An antibody approaching the Sm domain-containing protein from the Asgard group faced a mixed chemical problem. The site lay largely on β-strands, where backbone groups offered hydrogen bonds and nonpolar side chains sat among arginines and aspartates. Covering the nonpolar surface also meant accommodating those charges. All structures and binding effects here were computed rather than measured, and could be mistaken.

Target sequence: MPIKALEQQLNDIVSIKLKDQRIFRGRLTRCDMYMNLTLVDAEELEEENTKAKYGQVLIRGNNILWIQIPE

Starting antibody Fv: VH: QVQLVESGGGVVQPGRSLRLSCAASGFTFSDYGMHWVRQAPGKGLEWVAVMFFDGGNKDYVDSVKGRFTISRDNSKNTLYLQMNRLRAEDTAVYYCAREELNDIGVPDVETSDGLGVWGQGTTVTVSS VL: DIQMTQSPSSLSASVGDRVTITCRASQGIYNDLGWYQQKPGKAPKRLIYAASSLASGVPSRFSGSGSGTEFTLTISSVQPEDFVTYYCLQYLNTPFTFGGGTKVEIK

Structure prediction before any mutation:
Amino acid sequence: MPIKALEQQLNDIVSIKLKDQRIFRGRLTRCDMYMNLTLVDAEELEEENTKAKYGQVLIRGNNILWIQIPE
Amino acid sequence: QVQLVESGGGVVQPGRSLRLSCAASGFTFSDYGMHWVRQAPGKGLEWVAVMFFDGGNKDYVDSVKGRFTISRDNSKNTLYLQMNRLRAEDTAVYYCAREELNDIGVPDVETSDGLGVWGQGTTVTVSS
Amino acid sequence: DIQMTQSPSSLSASVGDRVTITCRASQGIYNDLGWYQQKPGKAPKRLIYAASSLASGVPSRFSGSGSGTEFTLTISSVQPEDFVTYYCLQYLNTPFTFGGGTKVEIK
Repeated sequence: MPIKALEQQLNDIVSIKLKDQRIFRGRLTRCDMYMNLTLVDAEELEEENTKAKYGQVLIRGNNILWIQIPE
Repeated sequence: QVQLVESGGGVVQPGRSLRLSCAASGFTFSDYGMHWVRQAPGKGLEWVAVMFFDGGNKDYVDSVKGRFTISRDNSKNTLYLQMNRLRAEDTAVYYCAREELNDIGVPDVETSDGLGVWGQGTTVTVSS
Repeated sequence: DIQMTQSPSSLSASVGDRVTITCRASQGIYNDLGWYQQKPGKAPKRLIYAASSLASGVPSRFSGSGSGTEFTLTISSVQPEDFVTYYCLQYLNTPFTFGGGTKVEIK
């Protein structure tokens, strides 16, 4: 995903799938040109259920498989 | 030994500029977010700015936006704070601090444990 | 921005007393709350992180509790070196914000 499209989602809820198939959902507060992300109010999801909650997570861009943007 | 050492403080007139440096050692500098925190004489602590490890992510307290610029040079293990158009209310001890990261058991996913490593500070005085 | 309201601004205690300091956040911050000690002329020192986790090398008389919006630092038996100033810090979101501080004074 181009960095410009992701910057338009700052302060929106996004879902992030990692290469190991884990999913994080939270409000995107930072992103950089290497796709390093900060999510606040973050949840780790397993299937459709919340496995864990975090106030803030940093996700390094090279571990990201895809980013889902809300419609 | 993990260590942060600030330098570059001094006495300057209002409207002038000053650049602070924070030399880091004993850890992989490029892996950490770095912060500036200040304390005016006889006052409490005030967070000033953060520099994320790569990609130019920065944020500032509103009172310094447009005047202060945080930056880092990973090849020199050094964090900087460029302070322009200084005001009397910028008078403070300026601390450099490292954000502590906690591995949550997911590769390349971490959470913050606040500001755990601090320098001893450098004093900036802005007066006529 | 998240405001941190710390109380009291000062208190008096005798050696051996139990001391309690509180911080309230203007919105929920989960457990992204730290407690810091600052001696005169020195940099702050982290005592507690994640609301209740004791930082390395910090005496066990210090403890933290709370989550969401209300947090407490407790010193179970105040020692002579503890008569200094304490701050809470929320680190959920930038700008990070400190409480106003609590000066613990000897009675």

Numbering is sequential along each chain. Antibody residues carry VH or VL, and all others belong to the target. Initially, CDR-H3 ran along a target strand, with VH Asp108 and VH Glu110 pairing backbone to backbone with Arg60 and Leu58. Each candidate was made from, and compared with, the best design so far, called the incumbent.

## Candidate 1: VH E110Y

VH E110Y, in CDR-H3, was predicted to bind more tightly than the starting design. The glutamate had formed a salt bridge with Arg60. Tyrosine lay against that arginine instead and preserved the backbone pairing with Leu58, while VH Asn57 gained a hydrogen bond to Arg30. An aromatic face may have suited the flat guanidinium group better than an exposed ion pair did. The edit was kept.

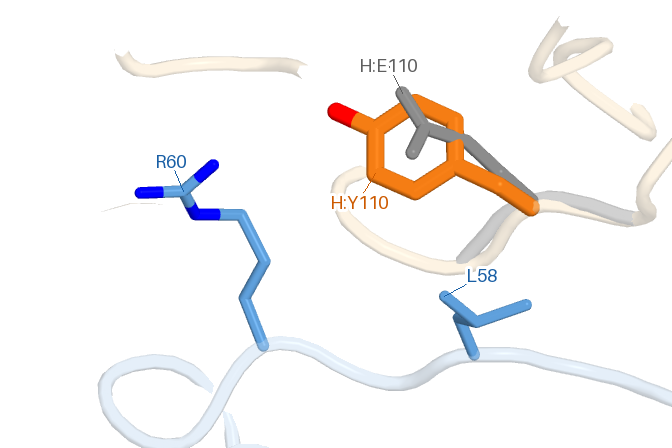
VH E110Y with Leu58 and Arg60, showing the old side chain in gray, the new in orange and target residues in blue. Here and below, any dashes link polar atoms that lie close in one sampled model; some don't hold up in repeat predictions, and the text doesn't count them.

## Candidate 2: VH N57K

VH N57K, in CDR-H2, scored far below the incumbent. Asparagine had hydrogen-bonded to Arg30 and rested against both Arg30 and Asp32. With lysine, the complex could not be modelled reliably. A longer, positive side chain beside an arginine was a plausible cause, and asparagine stayed.

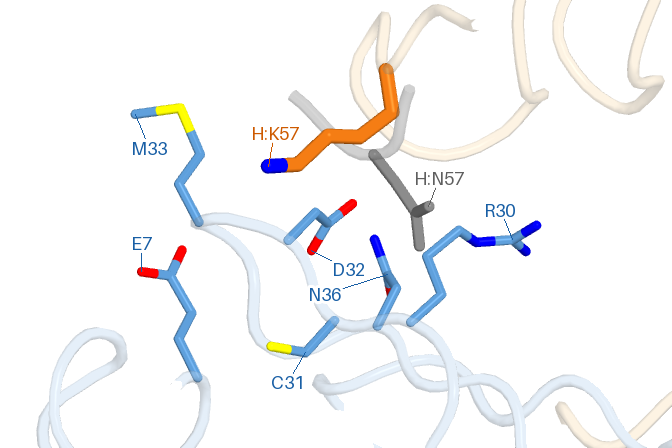
VH N57K with target Glu7, Arg30, Cys31, Asp32, Met33 and Asn36.

## Candidate 3: VH L101V

VH L101V, in CDR-H3, brought a predicted loss and was dropped. Leucine had reached Leu58, whereas valine made no consistent target contact, and the hydrogen bond from VH Asn57 to Arg30 disappeared. Valine was probably too short to complete this nonpolar patch.

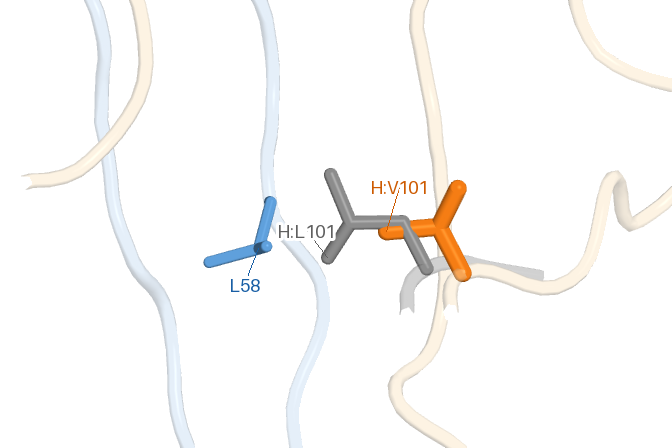
VH L101V with target Leu58.

## Candidate 4: VL L92M

VL L92M, in CDR-L3, outperformed the incumbent in silico and was carried forward. Leucine had touched Val40 and Gly55. Methionine gave up Val40, stayed against Gly55 and added a hydrogen bond from its backbone to Gln56. VL Tyr30 also reached Tyr54, although VH Asn57 lost its bond to Arg30. A flexible, unbranched, nonpolar side chain may have let the loop settle better against the target.

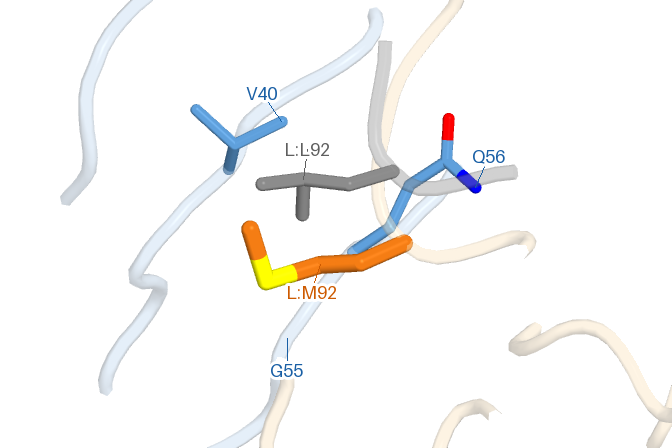
VL L92M with target Val40, Gly55 and Gln56.

## Candidate 5: VL Y91L

The neighboring CDR-L3 edit, VL Y91L, was superior by the score and was retained. Both residues hydrogen-bonded to Gln56 through their backbone, so the local contacts did not explain the gain. Elsewhere, VL Asp32 and VH Asn57 formed hydrogen bonds to the backbones of Gln56 and Asn36, respectively. The smaller side chain perhaps acted indirectly, by letting the loops shift.

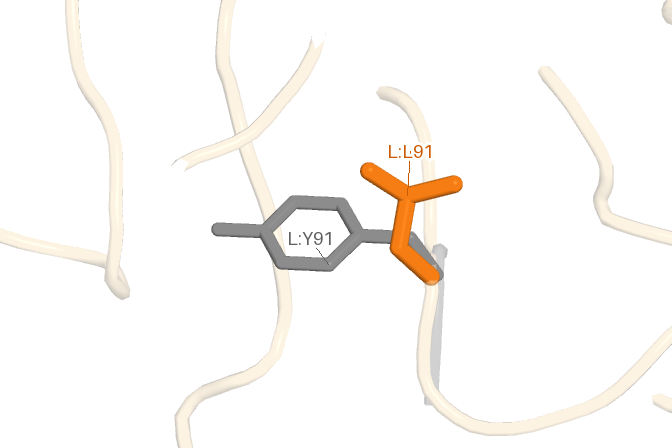
VL Y91L, with no target residue near enough to be drawn.

## Candidate 6: VH L101V and VH I104V

Together, the CDR-H3 edits VH L101V and VH I104V produced a large predicted loss. VH Val101 lost the faint contact that leucine had made with Leu58. VH Ile104 had covered Phe24 and Tyr54, but valine reached only Tyr54. A new contact between VL Thr94 and Arg30 did not compensate. Thinner nonpolar packing was a likely cause, though the share due to VH I104V was not isolated. Neither edit was kept.

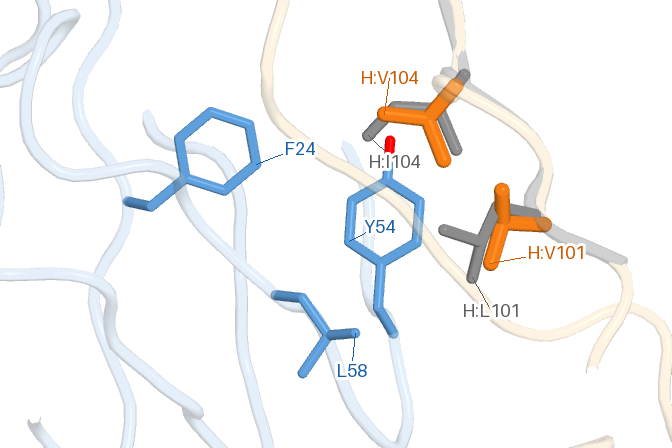
VH I104V and VH L101V with target Phe24, Tyr54 and Leu58.

## Candidate 7: VH L101H

With VH L101H, the antibody was predicted to bind much more weakly, and leucine remained. Histidine lost the light touch on Leu58. The hydrogen bonds from VH Asn57 to Asn36 and from VL Leu91 to Gln56 also vanished, although VL Tyr30 gained contact with Lys53. Taken with the valine result, this suggested that leucine's shape and nonpolar character helped seat the loops.

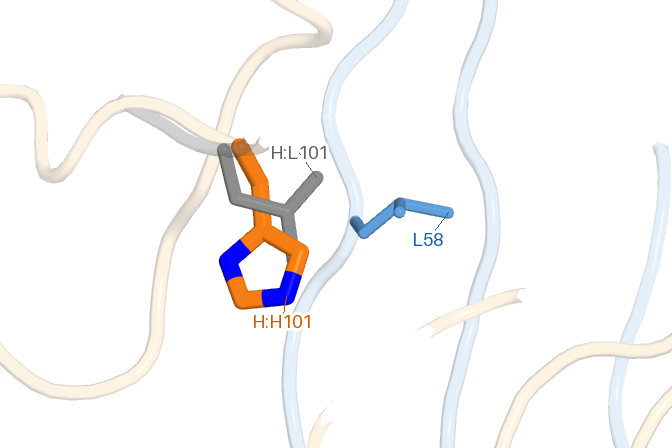
VH L101H with target Leu58.

## Candidate 8: VH S30I and VH P107N

VH S30I in CDR-H1, combined with VH P107N in CDR-H3, scored above the incumbent, and both were adopted. Serine had grazed Arg60, while isoleucine had no lasting target contact. Proline's backbone hydrogen bond to Asn63 gave way to glancing contacts between asparagine and both Arg60 and Asn63.

The surroundings changed more. VH Asp31 gained a salt bridge with Arg60, and the VH Ile104 backbone bonded to Arg22. Against this, VH Val106 left Arg22 and Phe24, while VH Asp108 stopped resting against Arg60 and approached the like-charged Asp20. Removing proline may have freed the loop to rearrange, but neither edit could be credited alone.

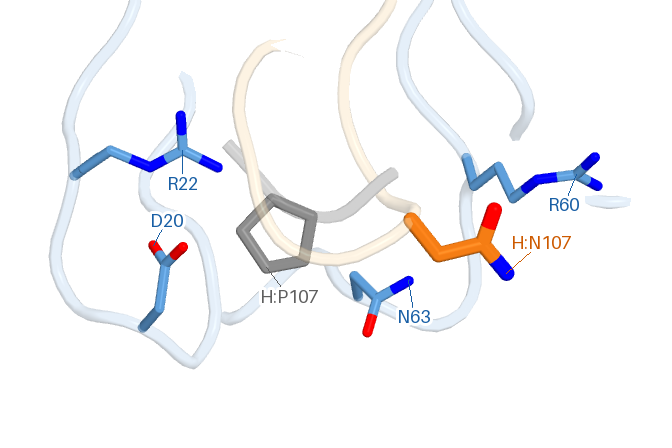
VH P107N with target Asp20, Arg22, Arg60 and Asn63.

## Candidate 9: VH N57E and VH V109G

VH N57E in CDR-H2 and VH V109G in CDR-H3 were jointly far inferior by the score and were discarded. Asparagine had lain against Arg30 and Asp32, and valine against Phe24, Val57 and Ile59. No dependable binding arrangement emerged without them. Glycine could have left a hydrophobic cavity and loosened the paired strand, while glutamate could have been repelled by Asp32. The two effects could not be separated.

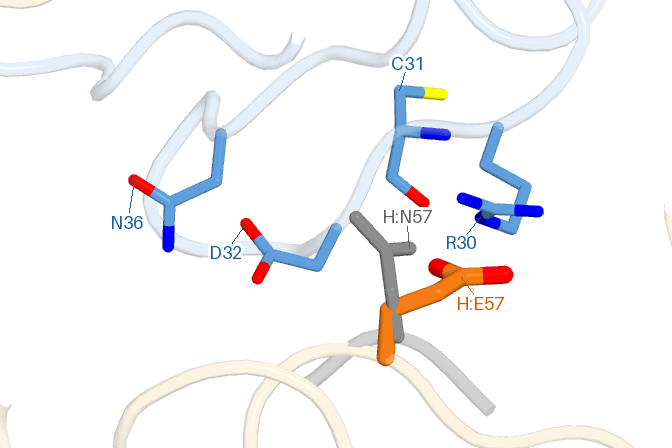
VH N57E with target Arg30, Cys31, Asp32 and Asn36.

## Candidate 10: VH I104L

VH I104L, in CDR-H3, scored about level with the incumbent, so isoleucine stayed. Leucine preserved the backbone hydrogen bond to Arg22 and the contact with Tyr54, but lost Phe24. The position apparently tolerated different branching at equal size, and its contact with Phe24 seemed dispensable here.

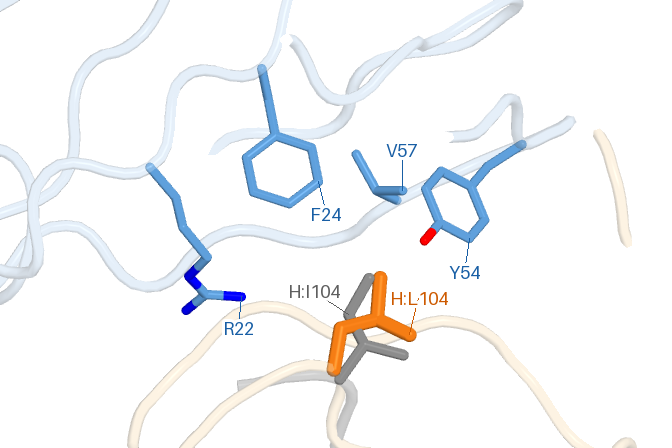
VH I104L with target Arg22, Phe24, Tyr54 and Val57.

## Candidate 11: VH G105R

VH G105R, also in CDR-H3, badly underperformed in silico and was set aside. Glycine had only brushed Arg22, whereas arginine pressed against it, bringing positive charges together. Arg22 lost its hydrogen bond to the VH Ile104 backbone and its salt bridge with VH Asp108, although the VH Asn107 backbone gained a bond to Asn63. Repulsion, bulk and the loss of glycine's flexibility may all have contributed.

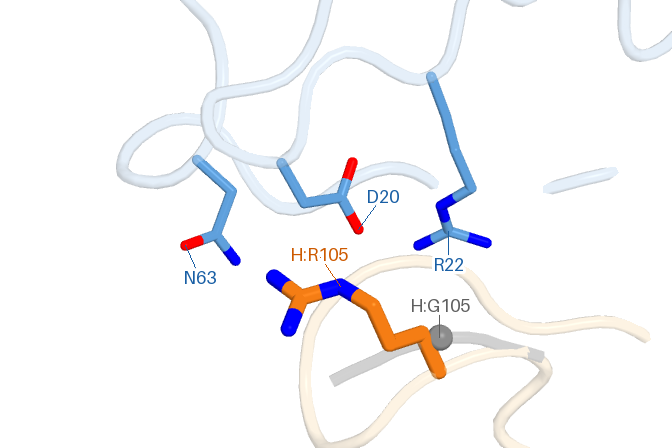
VH G105R with target Asp20, Arg22 and Asn63.

## Candidate 12: VH F53E

VH F53E, in CDR-H2, gave a steep predicted loss. Phenylalanine had spanned Asn36, Leu58 and Arg60, and with glutamate the placement of the antibody became uncertain. A possible attraction to Arg60 seemingly could not repay losing the ring and putting a charge beside Leu58. Phenylalanine was retained.

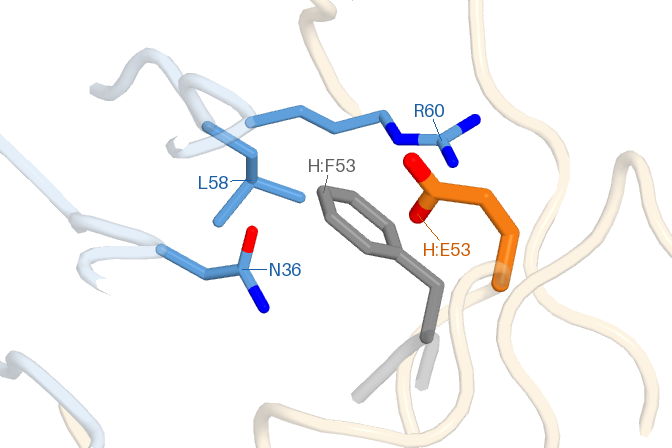
VH F53E with target Asn36, Leu58 and Arg60.

## Candidate 13: VL F96H

VL F96H, in CDR-L3, scored well below the incumbent, a large drop, and was not adopted. Phenylalanine had only skimmed Gln56, and histidine made no persistent target contact. Further away, VH Asp31 lost its salt bridge with Arg60, VH Phe52 left Arg30, and VH Asp54 left Tyr34. This position commonly lies between VH and VL, so a more polar ring may have disturbed the support of the VH loops.

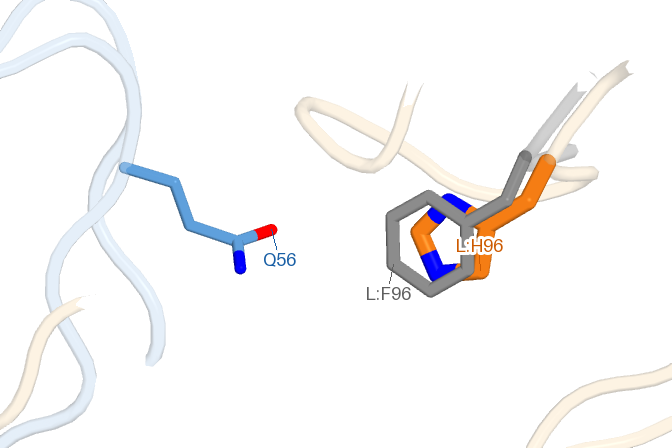
VL F96H with target Gln56.

## Candidate 14: VH F52L and VH N57D

The CDR-H2 pair VH F52L and VH N57D was predicted to bind more weakly and was dropped. Leucine held Leu58 but lost phenylalanine's contact with Arg30. Aspartate stayed against Arg30, adding a salt bridge to it and a hydrogen bond to Thr38, but no longer touched Asp32. Meanwhile VH Asp31 lost its salt bridge with Arg60, VH Phe53 left Asn36, and VH Asp54 left Tyr34. The new polar bonds apparently did not offset these losses, though neither edit was tested alone.

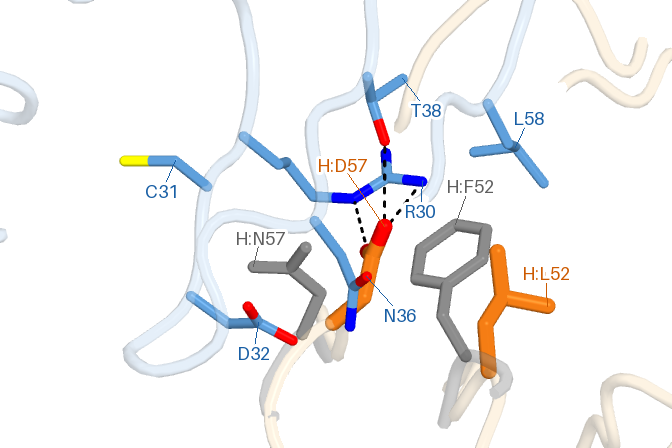
VH N57D and VH F52L with target Arg30, Cys31, Asp32, Asn36, Thr38 and Leu58.

## Candidate 15: VL M92Q

VL M92Q, in CDR-L3, was inferior by the score, and methionine stayed. Methionine had rested on Gly55. Glutamine touched Val40 and hydrogen-bonded to Asp41 and the Gly55 backbone, and VL Asp32 gained contact with Gly55. However, VL Tyr30 lost its hydrogen bond and packing with Asp41, and VL Asn93 left Val40. Glutamine seemed to take over its neighbors' partners, while probably costing more to strip of water.

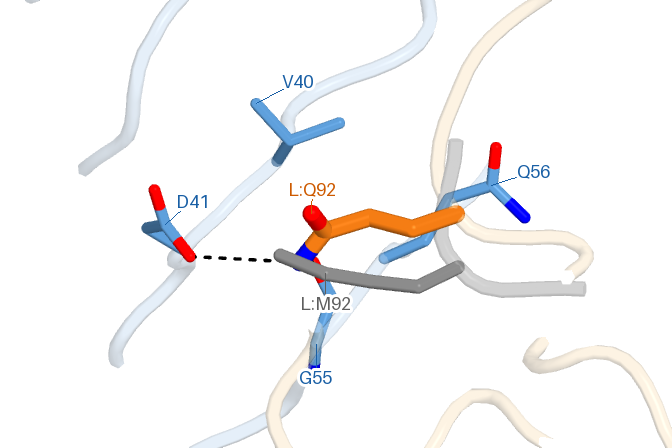
VL M92Q with target Val40, Asp41, Gly55 and Gln56.

## The resulting design

The best design overall was candidate 8, carrying VH S30I, P107N and E110Y with VL Y91L and L92M. It was predicted to bind far more tightly than the start, and its interface was modelled with confidence.

Final sequences: VH: QVQLVESGGGVVQPGRSLRLSCAASGFTFIDYGMHWVRQAPGKGLEWVAVMFFDGGNKDYVDSVKGRFTISRDNSKNTLYLQMNRLRAEDTAVYYCAREELNDIGVNDVYTSDGLGVWGQGTTVTVSS VL: DIQMTQSPSSLSASVGDRVTITCRASQGIYNDLGWYQQKPGKAPKRLIYAASSLASGVPSRFSGSGSGTEFTLTISSVQPEDFVTYYCLQLMNTPFTFGGGTKVEIK

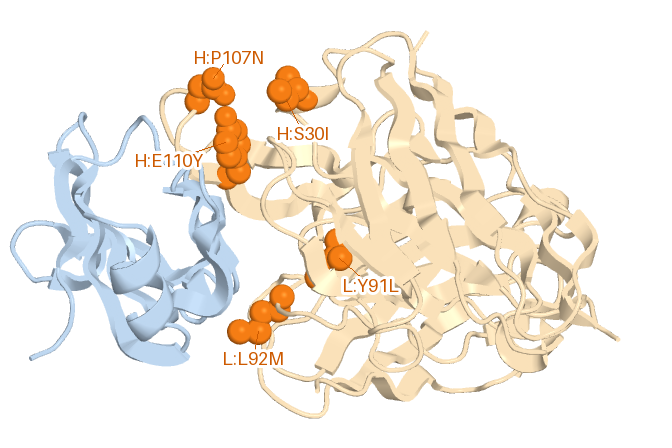
The whole final complex, with the target pale blue, the antibody pale orange and side chains that differ from the start as orange spheres.

## What the target asked of a binder

The predictions favored a CDR-H3 paired with the target backbone at Leu58 and Arg60 and surrounded by nonpolar side chains. Tyrosine at VH 110 and phenylalanine at VH 53 covered those residues, with leucine at VH 101 beside Leu58. Isoleucine or leucine suited VH 104, against Tyr54. VH Val109 met Phe24, Val57 and Ile59, and VH Phe52 met Arg30 and Leu58, though neither was changed alone.

Around this core, the favored model paired VH Asp31 with Arg60 and VH Asp108 with Arg22, and kept neutral asparagine at VH 57. In VL, the predictions preferred leucine at 91, methionine at 92 and phenylalanine at 96, leaving Asp41 to VL Tyr30.

They disfavored positive side chains beside Arg22 or Arg30, shortening VH Leu101, and making the nonpolar positions polar, even those with little target contact. A new salt bridge or hydrogen bond was no assurance of a predicted gain when existing contacts were lost with it.